Client: The target is a bacterial FMN-binding flavin reductase domain protein, with this sequence: MLRSRNSGECVINLPTTRLTDTVVRIGNTSGAEIDKFAEFGLTSEQGEKVDAPLIDECHANFECRLHDDALVDKYNFFIFEVVKAHVAPSPKHPETLHYTGDGVFMVSGKIISRRSLFRPDML

The starting design is a 71-residue minibinder: MAKRAKIAVRPIPPSEWTPENITIKGGEFDPEVARRATEELERSIGRLDEDGRLVAAPDGEVSAIIVRRRR

The predicted pose of the binder on its target:
């Protein structure tokens, strides 16, 4: 959740489907500033390049600084520069969540192969 | 109900990848994992391309947990 003007720094934490319920519960929280990570069973670490927390249970964490603020005041649109990434070595294709509204998520990242059915010249 | 922020990112260019700016959780630096991390970011969140144009995430907006420290 972004807060205004003075930081310019954030961490974008990318969960997978095993954190689906947690993602929903974080979104339901009304804004009390209690230790939200512990409340949700999450572990945090201080970012190495930015002053913001990394969430250990996420597949990836992207430490960011505000790159371009031209669209912030008018459109609430932030353009960040990634300055450091943390990524789990597995799974090779993490399954990510994409909210479509009405309590429904689309899951992305599943890869299937039918390579052996193709003629080599059609690959 | 607060207005939701919209976000795009400029990824770390491949020519700039180092063990300093890409950490493999519990492992040593591996360029293949670095490539995957960049692809996951680009798939998950809108980005700036090489020409400075905004490119939408192809799978739609990901549900990410975005955190900053309050001042």
């Amino acid at each position: 959740m972004l807060r205004s003007r003075n930081s310019g720094e954030c961490v974008i934490n990318l969960p997978t489907t095993r954190l689906t319920d947690t993602v929903v519960r974080i979104g339901n929280t009304s804004g009390a500033e209690i230790d939200k990570f512990a409340e949700f069973g999450l572990t945090s670490e201080q970012g190495e390049k930015v002053d913001a927390p990394l969430i250990d249970e996420c597949h990836a964490n992207f430490e960011c600084r505000l790159h371009d603020d031209a669209l912030v005041d008018k459109y609430n649109f932030f353009i960040f520069e990634v300055v450091k990434a943390h990524v789990a070595p597995s799974p090779k294709h993490p399954e990510t969540l994409h909210y479509t509204g009405d309590g429904v998520f689309m899951v992305s990242g599943k890869i299937i192969s039918r390579r052996s059915l193709f003629r080599p010249d059609m690959l | 109900m607060a207005k939701r922020a919209k976000i795009a990112v400029r990824p770390i260019p491949p020519s700039e990848w180092t063990p300093e700016n890409i950490t493999i959780k519990g492992g040593e630096f591996d360029p293949e994992v670095a490539r995957r991390a960049t692809e996951e970011l680009e798939r998950s969140i809108g980005r700036l391309d090489e020409d400075g144009r905004l490119v939408a995430a192809p799978d739609g907006e990901v549900s990410a947990i975005i955190v900053r420290r309050r001042r």

How does it sit?

Consultant: All structures and outcomes here are computed, and none comes from an experiment. The binder's first strand pairs with the target backbone from N76 to V82, its second with A85 and V87, and its last with V11, N13 and L97. The binder's helix lies against target F62, V87 and P94. Each design makes replacements in the parent, meaning the best binder so far.

Client: What do T38F and R68T do?

Consultant: Predicted affinity stays about the same, so the parent stands. Binder T38 has no steady contact, whereas phenylalanine reaches target F62, V82 and A85. Position 68 rests on target C10 with either side chain. Binder D59 loses its hydrogen bond to target S108, which may offset the added packing.

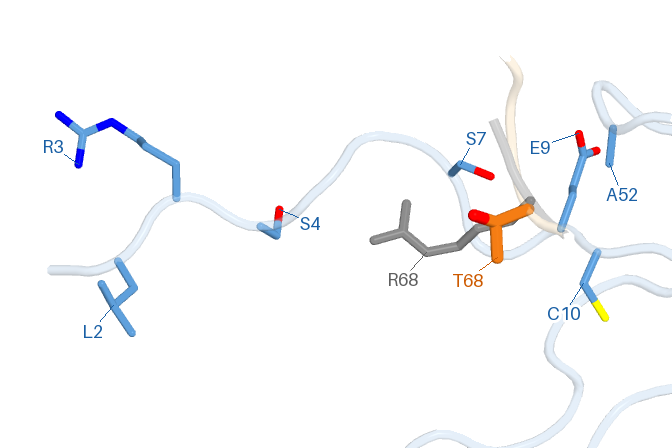
R68T near target E9, C10 and A52, with the old side chain gray, the new one orange and target residues blue. In every panel, a dashed line is a polar contact in that particular model; the text goes by what most predictions agree on, which may be fewer bonds.

Client: And R68T with A5I and K6R?

Consultant: Binding is computed to be essentially unchanged, and none is kept. The larger isoleucine adds target L2 to its contact with F78. Arginine preserves the backbone pairing at binder position 6, while T68 only grazes target C10.

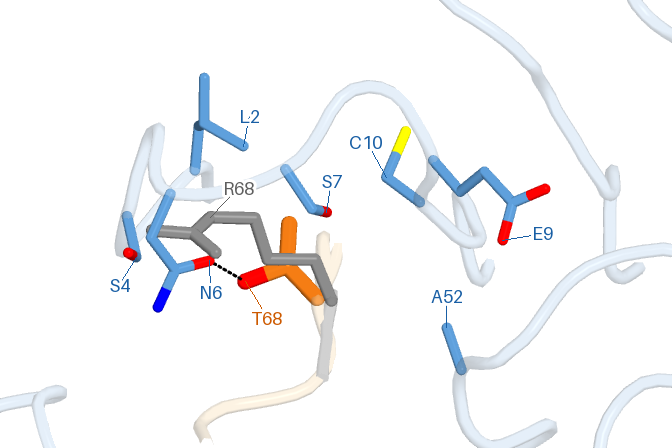
R68T beside target S4, E9 and C10.

Client: What about I7T, G60E and R69L?

Consultant: They are predicted to destabilize the complex severely, and the parent stays. No reliable pose emerges, so I can only describe what is put at risk: binder I7 packing against target F80, the G60 backbone bonding to target H98, and the R69 salt bridge to target D51. The blame cannot be assigned.

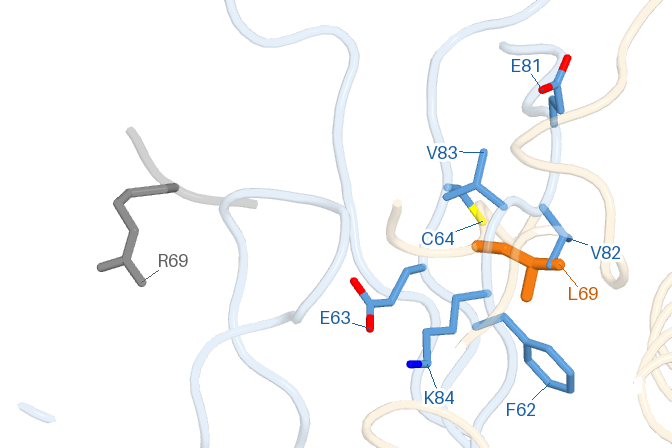
R69L, with the variant laid onto the parent's pose, near target F62, E81 and V82.

Client: How do A8V, V9I and I45T fare?

Consultant: There is no appreciable change in predicted affinity, and the parent remains. Valine at binder position 8 keeps the strand pairing and reaches target I79, but position 9 stays peripheral. The smaller, polar T45 gives up target I12, so hydrophobic gains and losses may cancel.

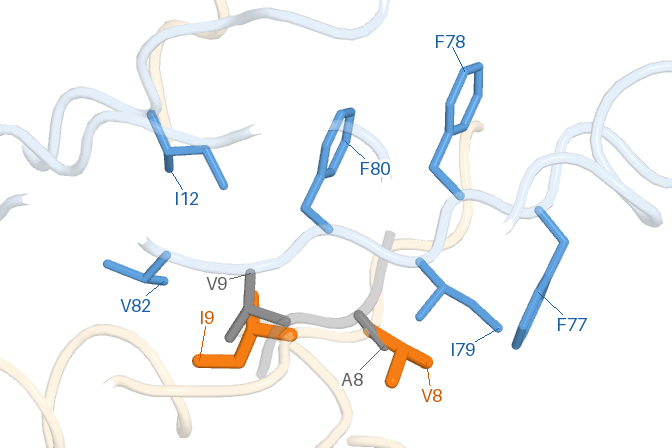
A8V and V9I alongside target I12, F77, I79 and F80.

Client: What happens with K6R, E40A and I65Y?

Consultant: This design is predicted to strengthen binding and becomes the parent. Binder R6 keeps the lysine's contacts, and A40 largely withdraws from target P94. Y65 retains backbone pairing with target N13 and sets an aromatic ring against I26 and I55. Binder R43 now packs against target S108 and hydrogen-bonds to it, to T96 and to the P94 backbone. Trimming the nearby glutamate may free that arginine, but no replacement is tested alone.

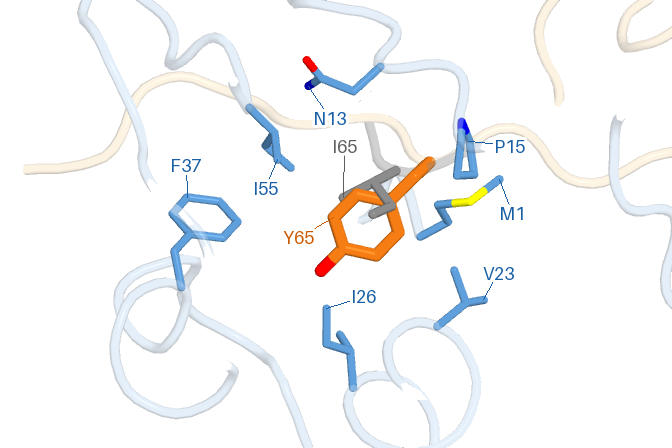
I65Y among target N13, I26, F37 and I55.

Client: Suppose we add R10Y and R70W?

Consultant: The pair is computed to be unfavorable and is dropped. Tyrosine keeps the first strand paired and touches target H67 and I79, but cannot reproduce the arginine's salt bridge with target E81. Binder position 70 hardly meets the target either way. The lost charge pair is one possible cause.

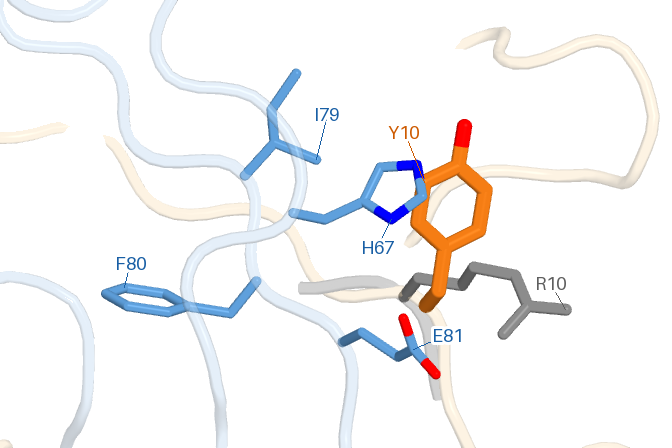
R10Y near target H67, I79 and E81.

Client: And E20D, R43A and R70Q?

Consultant: Predicted affinity decreases sharply, so we keep the parent. Binder D20 preserves the salt bridge to target K49, and Q70 remains marginal. Alanine at 43, however, loses the arginine's whole network with target P94, T96 and S108, and binder D59 lets go of target M106 and S108. I suspect that patch matters most.

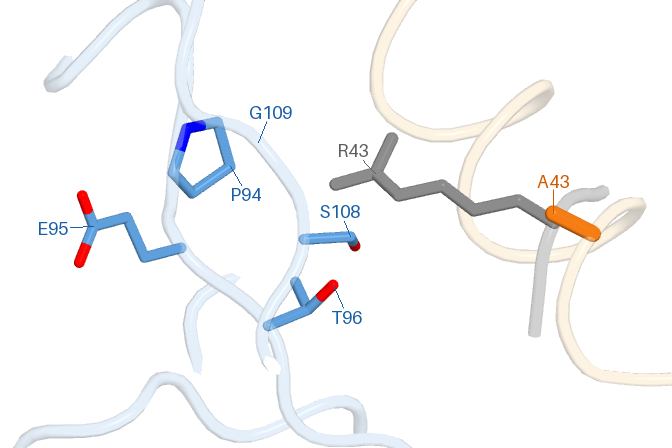
R43A facing target P94, T96 and S108.

Client: What about R6K with R43Q?

Consultant: Together they are predicted to weaken binding, and neither is retained. Binder K6 pairs just as R6 does. Glutamine still hydrogen-bonds to target S108 but misses P94 and T96, plausibly because it is shorter than arginine and has fewer donors.

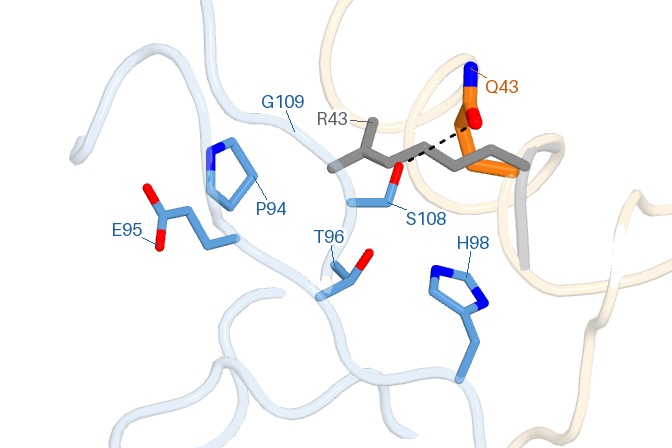
R43Q near target P94, T96, H98 and S108.

Client: How about A8L, K25Y and I66Y?

Consultant: They are predicted to destabilize the complex, leaving the parent in place. Binder L8 gains target I79, but Y25 loses the lysine's hydrogen bonds to the backbone of target D56 and C58, whose carbonyls suit an ammonium group. Y66 also gives up the isoleucine's packing on target L2, C10 and I12. Either loss could contribute.

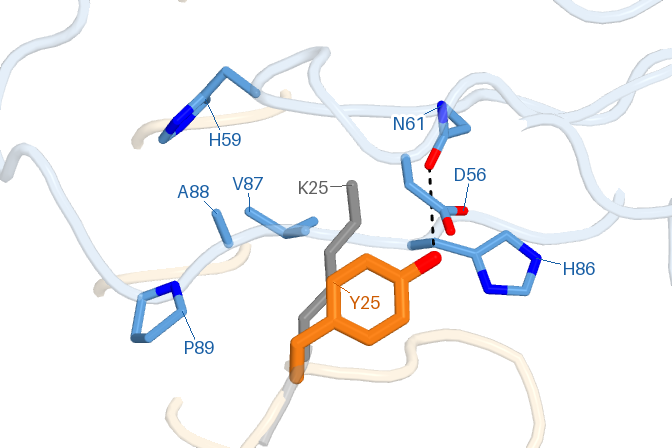
K25Y beside target D56, N61, H86 and V87.

Client: What do L41Y and L48S give?

Consultant: The combination is computed to be strongly unfavorable and is discarded. Binder Y41 still meets target F62, while S48 drifts from a light contact near target I79 toward H98. The pose shifts, and binder R43 loses hydrogen bonds to target P94, T96 and S108. Swapping leucines for a bulky ring and a small polar group may disturb how the binder sits.

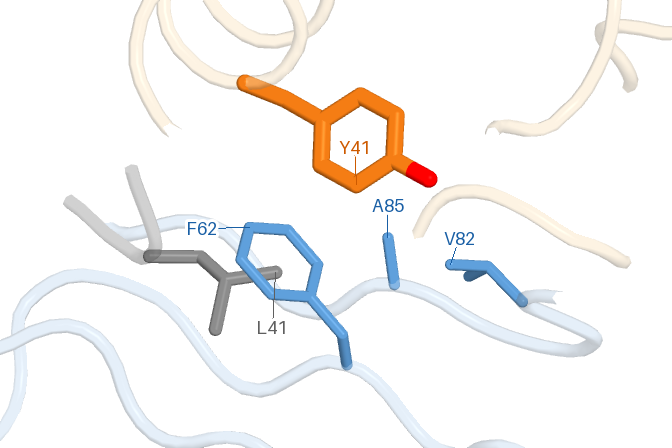
L41Y, with the parent laid onto the new pose, near target F62, V82 and A85.

Client: And R4K with R43H?

Consultant: Predicted affinity decreases, and the parent stands. Binder position 4 loses only a glancing contact with target N76. Histidine at 43 merely brushes target H98 and makes none of the arginine's hydrogen bonds, which seems the likelier cause.

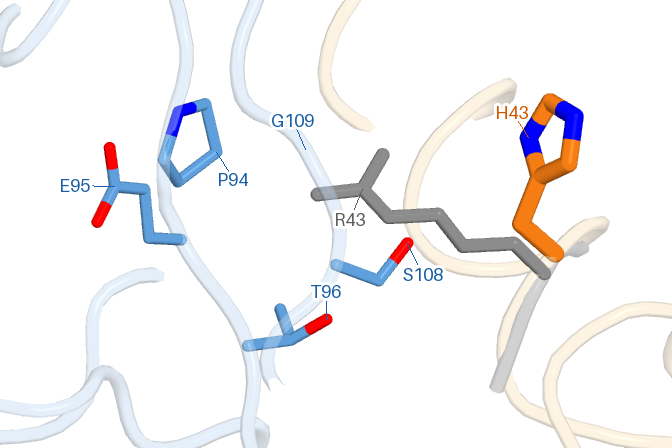
R43H opposite target P94, T96 and S108.

Client: What follows from I24Q, L54F and V67M?

Consultant: This design is predicted to weaken binding and is set aside. Binder Q24 still touches target P89, and M67 keeps the valine's contacts with target V11, F37 and P53. F54 loses the leucine's packing against target F77 and I79, so a larger hydrophobic group need not mean more contact.

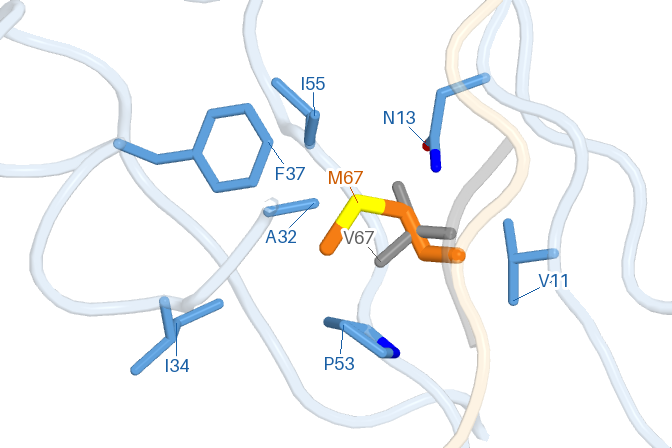
V67M among target V11, F37, P53 and I55.

Client: What about R4I, S44N and Y65Q?

Consultant: The set is computed to be unfavorable, so the parent stays. Binder I4 gains a backbone hydrogen bond to target N76, and N44 engages target L14, T96 and H98. But Q65 abandons target N13, I26 and I55, and binder R43 loses target T96. The new contacts apparently do not compensate.

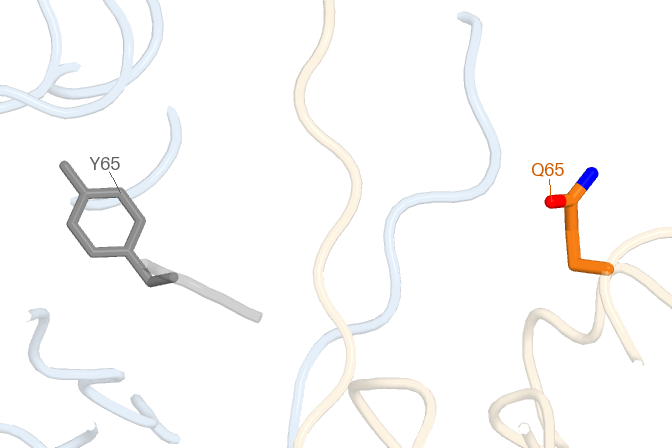
Y65Q, with the parent laid onto the new pose and no target residue close enough to draw.

Client: And R4M, R43H and V67E?

Consultant: These are predicted to destabilize the complex and are not kept. Binder M4 stays peripheral, and H43 again lacks the arginine's network. E67 keeps its backbone pairing with target V11 but loses F37, a hydrophobic neighbor poorly suited to a carboxylate.

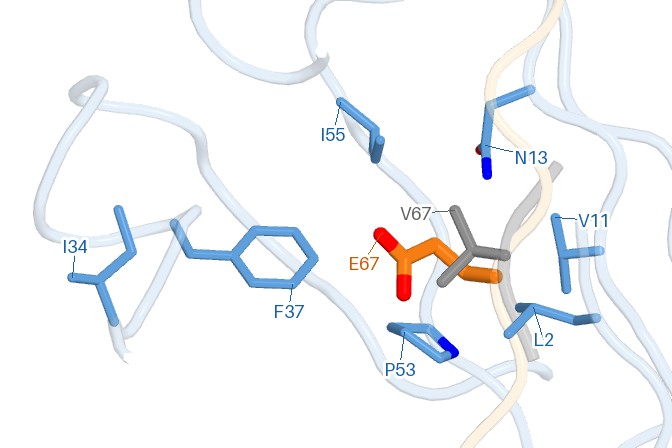
V67E near target V11, F37 and P53.

Client: How do A2V, R10Q and R43K compare?

Consultant: Predicted affinity falls below that of the parent, which we keep. Binder position 2 makes no steady contact either way. Q10 touches target E81 without the salt bridge, and K43 only skims target H98, S108 and G109. Positive charge alone seems insufficient at 43, perhaps because arginine's guanidinium can serve several acceptors at once.

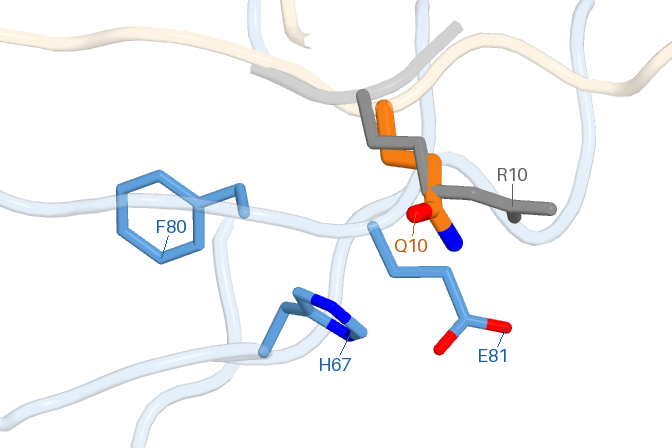
R10Q beside target H67, F80 and E81.

Client: What about A5I, R6L and V62A?

Consultant: Computed binding is much the same, so the parent remains. Binder I5 keeps target F78 but not L2, and A62 still meets target H98. L6 preserves the pairing with target N76 and F78, suggesting that this position relies more on backbone than on charge.

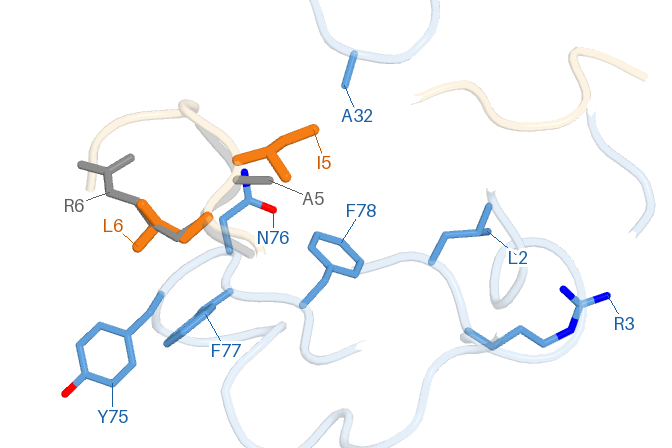
R6L and A5I along target N76, F77 and F78.

Client: And R10L with R68A?

Consultant: Predicted affinity holds level, and neither is carried forward. Binder L10 trades the salt bridge for packing on target H67 and E81, so that charge pair may be dispensable. Position 68 leaves target S4, pairs with V11 and packs against F37 and P53. Those are binder V67's contacts in the parent, which suggests the last strand slides by one residue.

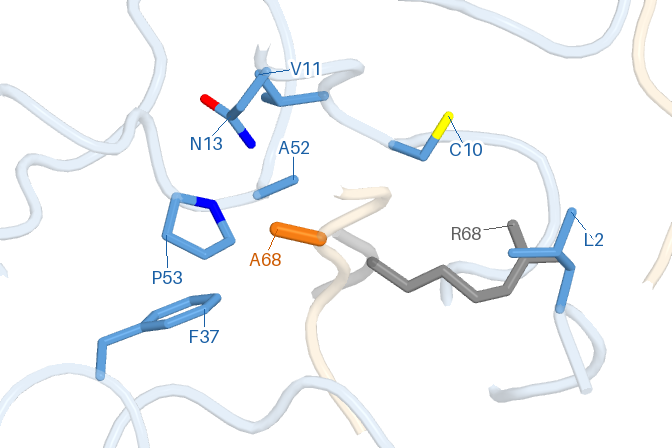
R68A near target V11, F37 and P53.

Client: What happens with V62A and R68T?

Consultant: The pair is predicted to stabilize the complex and is kept. Binder A62 moves from target H98 to backbone pairing with Y99. T68 leaves target S4 to pair with V11, pack against F37, P53 and I55, and hydrogen-bond to N13 and the P53 backbone. The strand again appears to slide, with binder I66 taking over target N13 and I55 while Y65 turns to target I12. Threonine's methyl and hydroxyl suit this mixed site, but both replacements also appear in neutral designs, so the gain may depend on context.

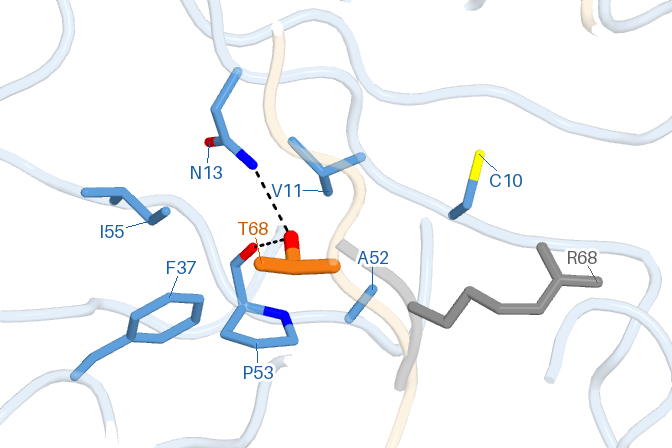
R68T among target V11, N13, F37, P53 and I55.

Client: Which design is best overall?

Consultant: That last one, carrying K6R, E40A, V62A, I65Y and R68T. It has a confidently modelled interface and higher predicted affinity than the start: MAKRARIAVRPIPPSEWTPENITIKGGEFDPEVARRATEALERSIGRLDEDGRLVAAPDGEASAYIVTRRR

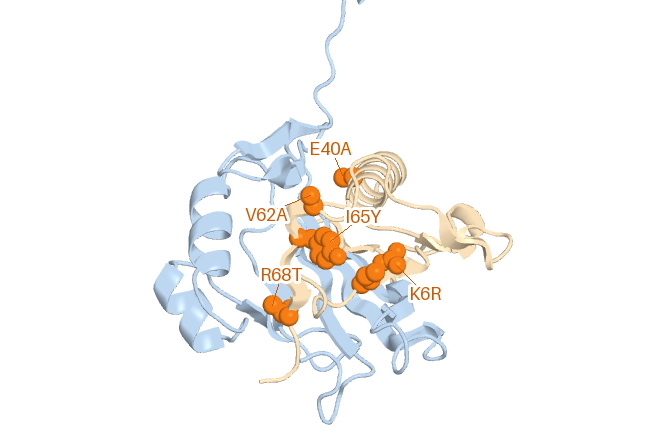
The final complex, with the target pale blue, the binder pale orange and side chains that differ from the start as orange spheres.

Client: So what does this target want from a binder?

Consultant: The predictions favor backbone pairing along target N76 to V82, A85 to V87, V11 to N13 and L97 to Y99. Among binder side chains, they favor arginine at 43 for target P94, T96 and S108, since every design replacing it is predicted to bind more weakly. They also favor lysine at 25 for target C58 and N61, and leucines at 41, 48 and 54 against target F62, I79 and F77. On the last strand, they favor hydrophobic residues at 65 and 66, with a small alanine at 62 and threonine at 68 for the site around target N13 and F37.

Binder positions 5 and 6 look tolerant. The predictions argue against bulky rings at 25, 41, 54 and 66, and against a carboxylate facing target F37. Because replacements always come in groups, these preferences remain inferences.